User: What surface does this minibinder cover on its target, a putative quinol monooxygenase from Enterobacterales?

Target: MAEINTVTENNETRAPLTVVATITAGEGQAEAVEAALRTAVAEVTGEPGCEGYTLHADTENPQVFMMFERGSSLQALVHHSEAAPFRRLVSALEGRATLSVATSRPLC

Starting binder: NSSSKKKFSSDFIRMYRLAIVVASINQALEEEGDFSKISKEELEEYIKLLEKSAEPDDEFTIQIDGETRVLTVDELVKILEKYLREKQ

The predicted pose of the binder on its target:
Amino acid sequence: MAEINTVTENNETRAPLTVVATITAGEGQAEAVEAALRTAVAEVTGEPGCEGYTLHADTENPQVFMMFERGSSLQALVHHSEAAPFRRLVSALEGRATLSVATSRPLC
Amino acid sequence: NSSSKKKFSSDFIRMYRLAIVVASINQALEEEGDFSKISKEELEEYIKLLEKSAEPDDEFTIQIDGETRVLTVDELVKILEKYLREKQ
């Protein structure tokens, strides 16, 4: 097997994934959705393994938001998905927004 | 039935977990080349998370042997279980 040439990579889990969540607020819901998302940023940023949790607004559609998330490992992202801040966010968005998730890894 | 369909937002946490687990499996296959090179601990974790977070007929795209394939979660779990048993 000719996969790895450096010893320093042998014991770590995989490189962190970037999760991009797109949140589309329903009619009349953008303010409430943004408030919930801002609260989540404040709470999630302090979680073990959180390496980024940044909220963006679409430049053309005021009802569309994007959350860029990065954890140190799959386990960190799983922990995040089980934690109270994320559960509170999802509960606050239910009925107010639609959500989708994409995942990516850095190429450079 | 108590609901005409499962609402996307009420299932979002489950969908999030599925997405990150499938993405992690795809990454592991890309880095190792095949399932036989994925560690026992990772296989166990993937199976556990898929069973907790998925319906058996959910479909996902995965890269196997240089080919893009669409599998159901049930099929993926069976593949992972096969390789896990081979590490015993």
């Amino acid at each position: 097997m000719a996969e790895i040439n450096t010893v320093t990579e042998n014991n770590e889990t995989r490189a962190p994934l970037t999760v991009v969540a797109t949140i589309t607020a329903g009619e009349g819901q953008a303010e409430a959705v943004e408030a919930a998302l801002r609260t989540a940023v404040a709470e999630v940023t302090g979680e073990p393994g959180c390496e980024g949790y940044t909220l963006h607004a679409d430049t053309e559609n005021p009802q569309v938001f994007m959350m860029f998330e990065r954890g140190s490992s799959l386990q960190a992202l799983v922990h995040h998905s089980e934690a109270a801040p994320f559960r509170r966010l999802v509960s606050a968005l239910e009925g107010r927004a639609t959500l989708s998730v994409a995942t990516s890894r850095p190429l450079c | 039935n108590s609901s005409s369909k499962k609402k996307f937002s009420s299932d979002f946490i489950r969908m999030y977990r599925l997405a990150i687990v499938v993405a992690s499996i795809n990454q592991a296959l890309e880095e190792e080349g095949d399932f036989s090179k994925i560690s026992k601990e990772e296989l166990e974790e993937y199976i556990k998370l898929l069973e907790k977070s998925a319906e058996p007929d959910d479909e996902f795209t995965i890269q196997i042997d240089g080919e893009t394939r669409v599998l159901t979660v049930d099929e993926l779990v069976k593949i992972l279980e096969k390789y896990l048993r081979e590490k015993q």

Expert: The binder's first helix lies across a largely hydrophobic face, including target L74, L77, V78, F86, V90 and L99. Its N-terminal loop meets the strand carrying L99, and its acidic residues pair with target R14 and R105. All structures and binding outcomes here come from computation, not experiment.

User: Could F12V with Q27R give the binder a tighter hold?

Expert: Yes, a tighter predicted hold, making this the incumbent, the best design so far. In the first helix, V12 keeps target V90 and L99 but loses F86. R27 retains the hydrogen bond to target A15's backbone and reaches L17. The binder's S3 also gains bonds to target V101. Either edit could be responsible.

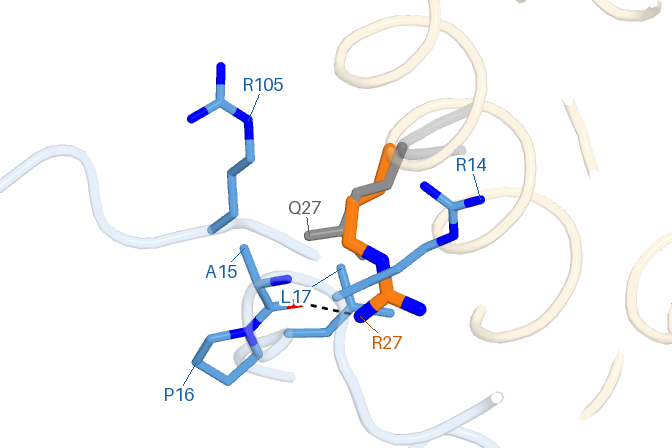
Q27R near target R14, A15 and L17, with the old side chain gray, the new orange and the target blue. Here and below, any dashes link polar atoms that lie close in one sampled model; some don't hold up in repeat predictions, and the text doesn't count them.

User: If A23L went in, would the complex be more or less stable?

Expert: About equally stable, as modelled. Alanine touches target L17 and T103, while the larger leucine keeps only T103. The incumbent stays.

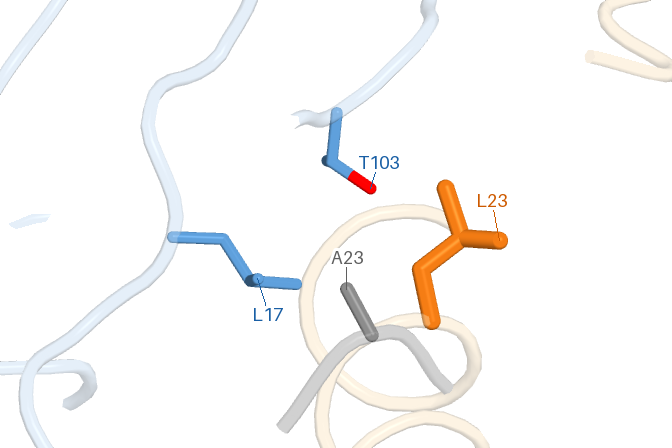
A23L beside target L17 and T103.

User: Describe the binding consequence of S2V, S3D and K5F.

Expert: None, by prediction. The binder's N-terminal loop loses target V101 and A102, along with backbone bonds to A97 and L99. F5 finds target E94 instead, which may compensate.

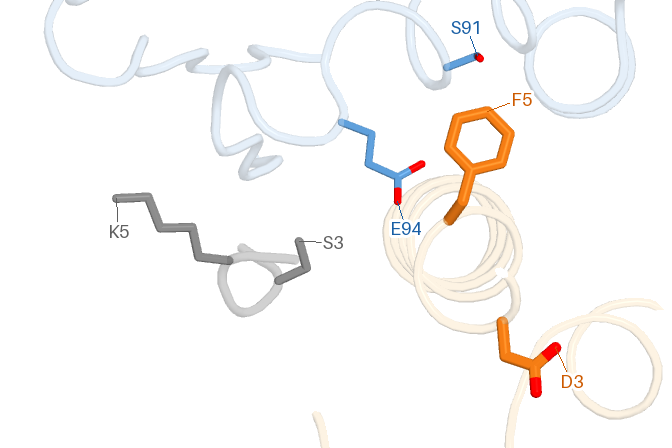
K5F and S3D with target S91 and E94, the old binder overlaid on the new pose.

User: True or false: S3H with E32W would outperform the incumbent.

Expert: False, they are predicted to tie. H3 trades bonds to target V101 for a backbone bond to S100 and contact with A102. W32 forfeits a salt bridge to target R14, which E31 and E42 also serve.

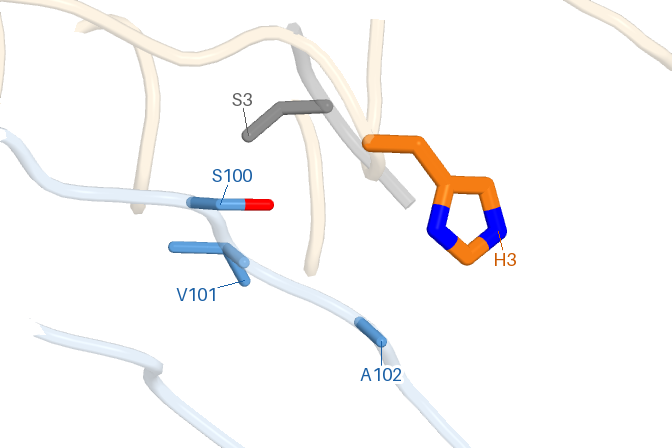
S3H near target S100, V101 and A102.

User: What's the verdict on K7A, I13M and E44R?

Expert: Neutral, with predicted binding unchanged. M13 keeps target F86 and adds R87. Binder positions 7 and 44 have little or no contact either way.

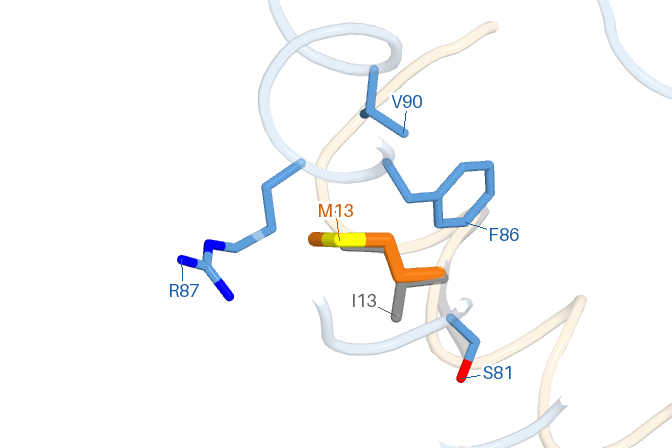
I13M beside target F86 and R87.

User: Which direction does affinity move with V12I and R27L?

Expert: Nowhere; computed affinity stays put. I12 covers target V90 and L99 as valine does. L27 still touches target A15 but loses the hydrogen bond, R14 and L17, so arginine seems replaceable here.

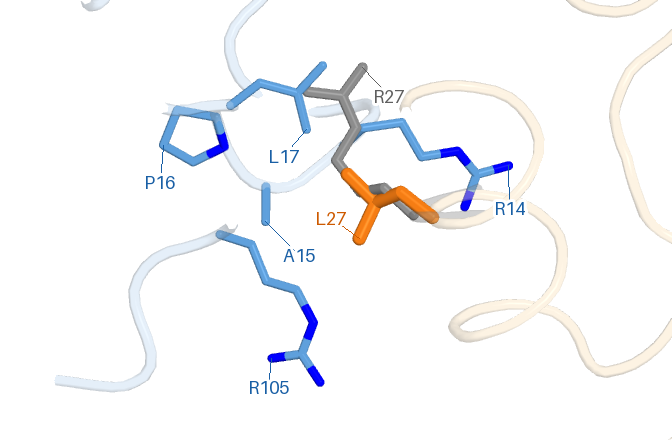
R27L near target R14, A15 and L17.

User: Could E30R tighten the hold?

Expert: No, the predicted hold stays similar, so E30 remains. Its salt bridge to target R105 disappears and arginine finds no lasting partner, suggesting that the bridge contributes little.

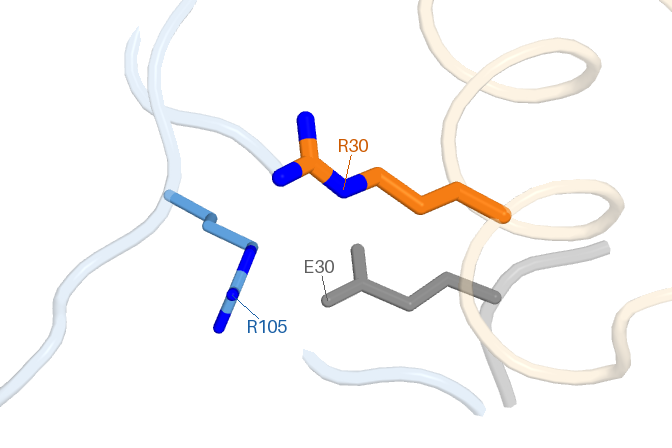
E30R and target R105.

User: With V21L, A23Q and E32H, would the complex be more or less stable?

Expert: Far less stable, in the prediction. L21 gains target L74, Q23 trades L17 for a bond to T103's backbone, and H32 leaves R14. Binder R27 also loses its hold on target R14, A15 and L17. A polar group at 23 may disturb that corner, but no edit is isolated.

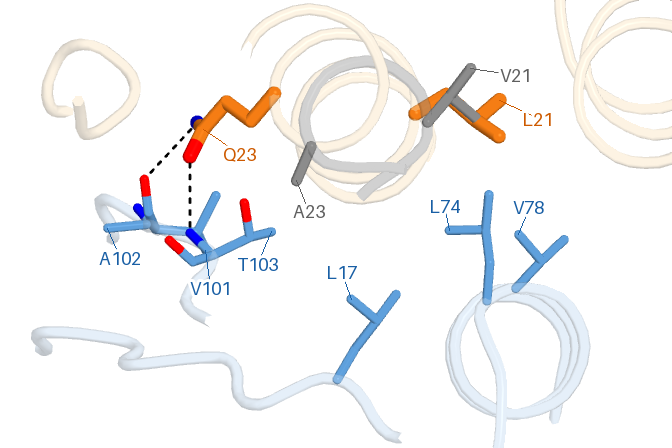
A23Q and V21L with target L17, L74 and T103.

User: What follows for binding from K5T and I13R?

Expert: Nothing, as computed. T5 settles against target T98. R13 extends from target F86 to R87 and V90, its long aliphatic stem plausibly standing in for isoleucine.

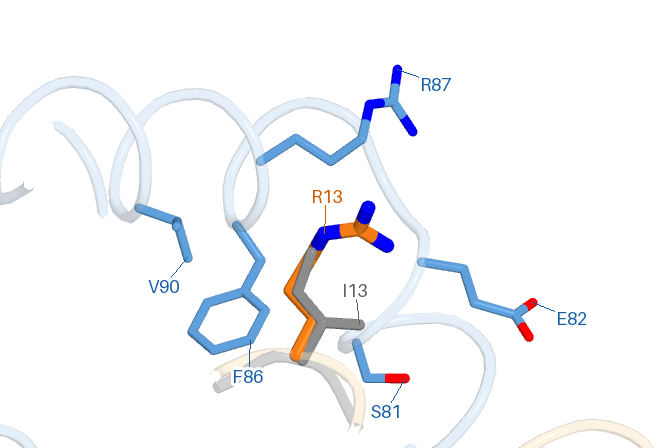
I13R near target F86, R87 and V90.

User: True or false: R17Y with I20T would beat the incumbent.

Expert: False, a predicted tie. Y17 exchanges a salt bridge with target E82 for contact with V78. The smaller T20 keeps target L77 but releases L74 and V78. A gain could be masking a loss.

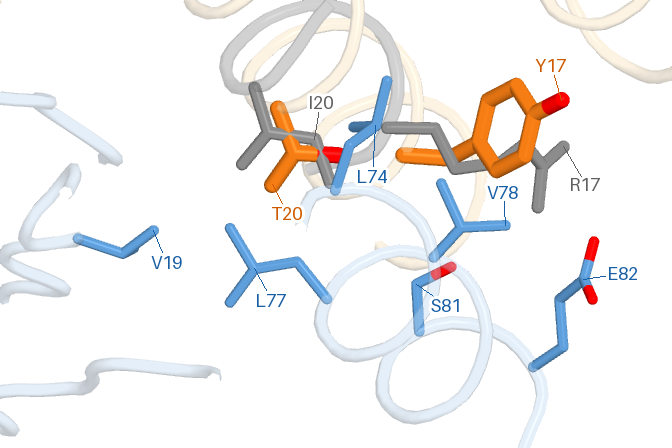
I20T and R17Y with target L74, L77, V78 and E82.

User: What's the verdict on K6M and I20E?

Expert: Unfavourable, with weaker predicted binding, so the incumbent stays. M6 preserves the backbone bond to target L99. E20 abandons target L74 and V78, placing a negative charge by V19 and L77, close to E69. Charge burial and repulsion are the likely costs.

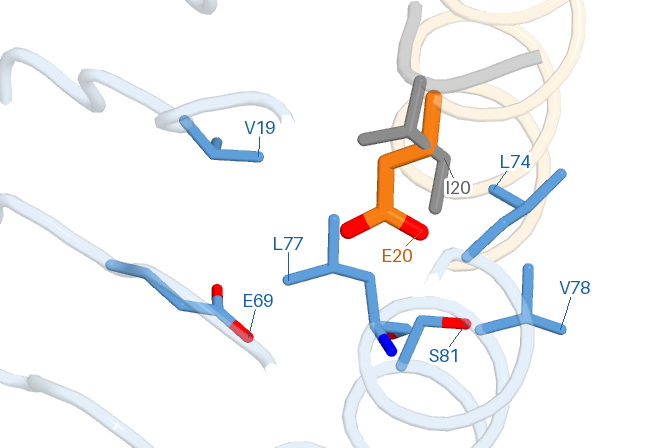
I20E near target V19, E69 and L77.

User: Which way does affinity go with E30K?

Expert: Nowhere, by prediction. Like arginine, lysine gives up the salt bridge to target R105 without finding a stable replacement.

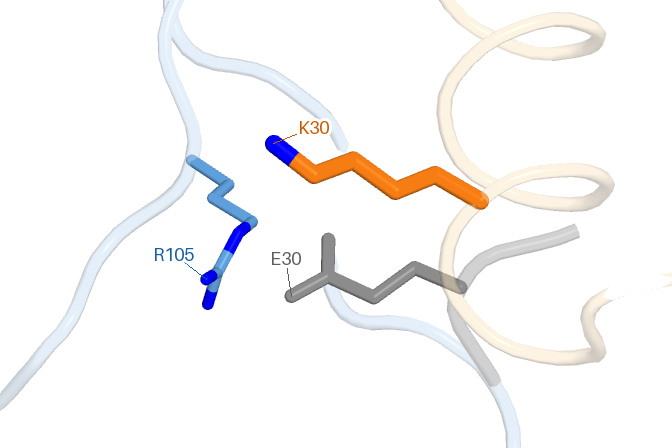
E30K and target R105.

User: Could K7T give a tighter hold?

Expert: No, the modelled hold is similar. Both side chains only graze target A97 and T98.

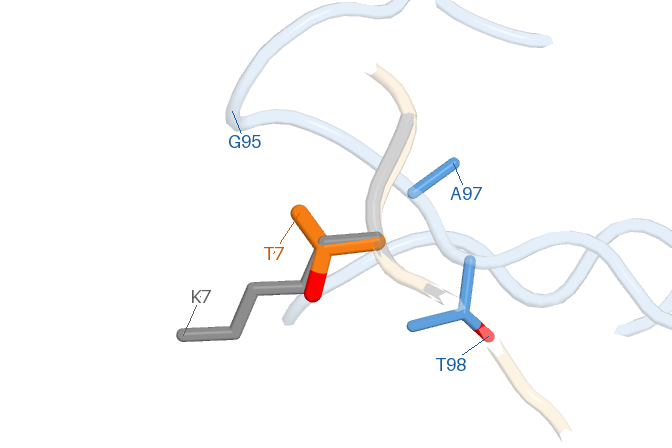
K7T beside target A97 and T98.

User: If R17I, A28S and K37N went in, would the complex be more or less stable?

Expert: More stable, as predicted, and all three enter the incumbent. I17 rests against target E82 in place of the salt bridge, while S28 turns a simple contact with target R14 into a hydrogen bond. Loop position 37 stays off the interface. Binder V12, I13 and Y16 gain target F86, S81 and L77 respectively, suggesting a better-seated helix, though the credit cannot be divided.

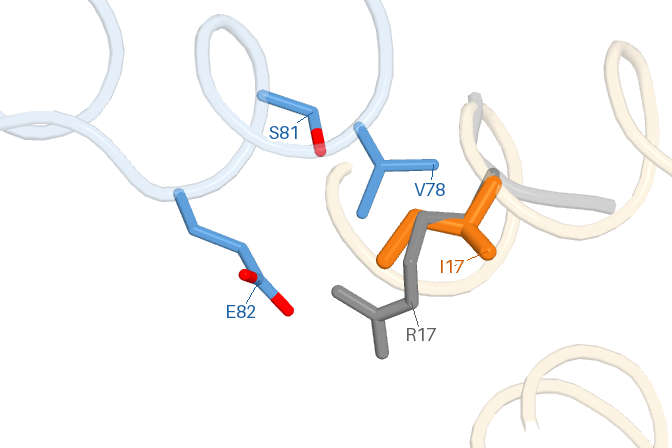
R17I near target V78, S81 and E82.

User: Give the binding consequence of E42D.

Expert: None, as modelled. In the second helix, the shorter aspartate no longer reaches target R14, so this salt bridge appears dispensable.

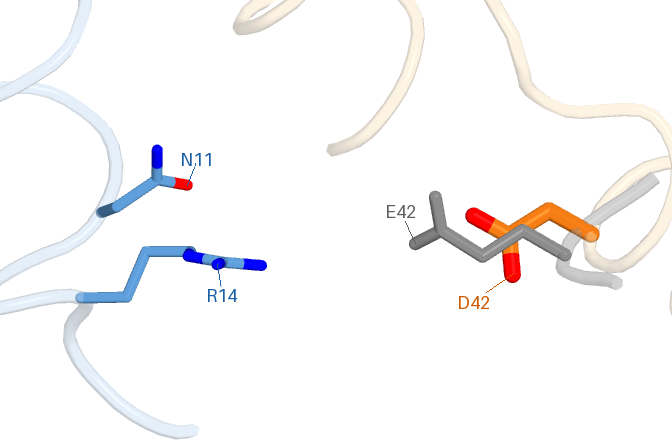
E42D with target N11 and R14.

User: True or false: F8Q, Y16L and V21I together would outperform the incumbent.

Expert: False, they are predicted to underperform. Q8 vacates the hydrophobic patch of target I23, V90, L93 and L99. L16 loses tyrosine's hydrogen bond to target E69 and moves to F86 and V101, while I21 touches V78. The pose shifts and the binder's loop loses backbone bonds. Removing the aromatic anchors probably explains it, though their shares are unknown.

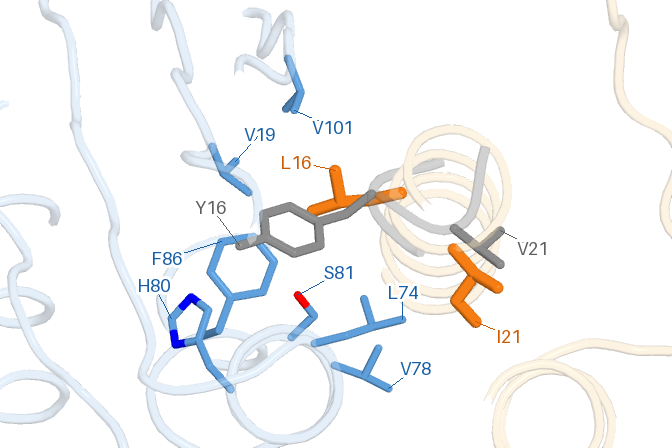
Y16L and V21I with target V19, V78, F86 and V101.

User: What's the verdict on E30R in the present incumbent?

Expert: Favourable: predicted binding improves, and the edit is kept. R30 replaces the salt bridge by lying against target R105 despite their like charges, as arginines can when they stack. Binder E31 and E32 regain contact with target R14. The same edit was neutral before R17I, A28S and K37N, so its benefit seems to depend on that background.

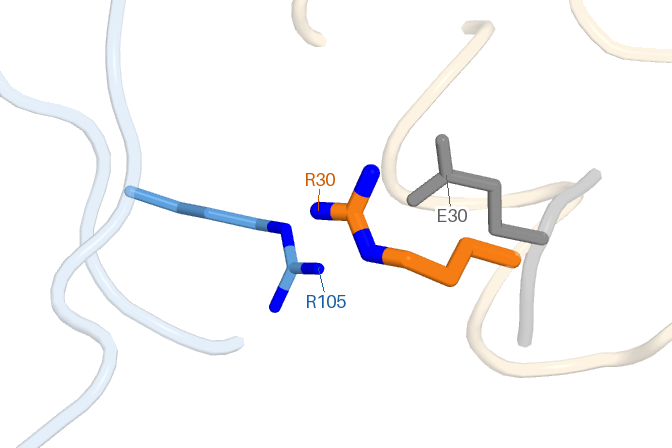
E30R and target R105.

User: Which direction does affinity move with I20V?

Expert: It stays put, by prediction, and I20 remains. Valine keeps target L74 and L77 but drops V78, which binder I17 picks up, perhaps compensating.

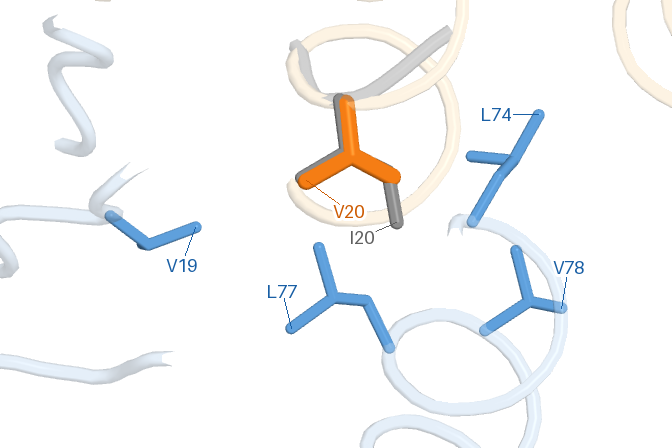
I20V beside target L74, L77 and V78.

User: Could K7L, F8H and E45P tighten the hold?

Expert: No, the predicted hold is far looser, and the binder cannot be placed reliably, so the new contacts are unknown. K7 only grazes the target, but F8 fills the hydrophobic patch and E45 hydrogen-bonds to target Q75. Polar histidine may suit the patch poorly, and proline may disrupt the second helix.

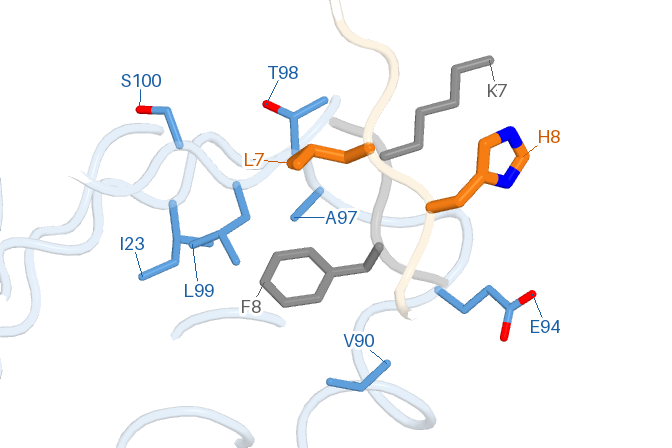
F8H and K7L near target I23, V90 and L99, overlaid on the earlier design's pose.

User: Which design is best overall?

Expert: The incumbent carrying F12V, R17I, Q27R, A28S, E30R and K37N. It is predicted to bind far better than the start, with a confidently modelled interface.

Final binder: NSSSKKKFSSDVIRMYILAIVVASINRSLREEGDFSNISKEELEEYIKLLEKSAEPDDEFTIQIDGETRVLTVDELVKILEKYLREKQ

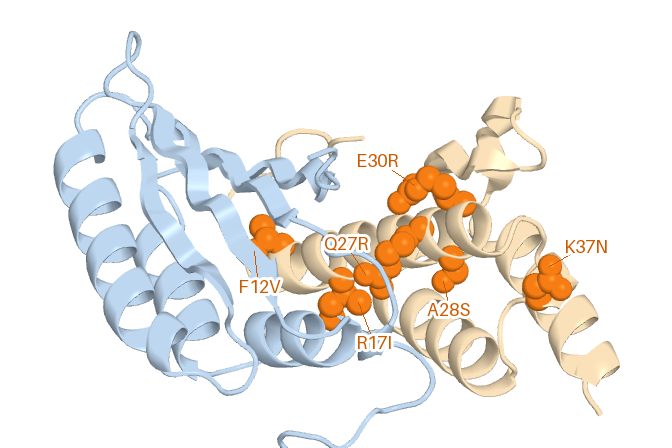
The final complex, with the target pale blue, the binder pale orange and side chains changed from the start as orange spheres.

User: What does this target want from a binder?

Expert: The predictions favour a hydrophobic core: binder F8 in the patch around target I23, L93 and L99, valine or isoleucine at 12 against V90, and Y16 bonding to E69. Position 20 suits an aliphatic side chain against target L74 and L77, with I17 nearby, while the N-terminal loop pairs with the target's strand through its backbone.

At the polar rim, they favour binder S28 and acidic neighbours around target R14, with R27 by A15 and, in this background, R30 against R105. Individual salt bridges look expendable, and binder positions 7 and 13 tolerate variety.

They disfavour negative charge at binder 20, replacing the aromatics at 8 and 16, proline in the second helix, and V21L with A23Q and E32H. Each warning comes from combined edits, so any single culprit remains an inference.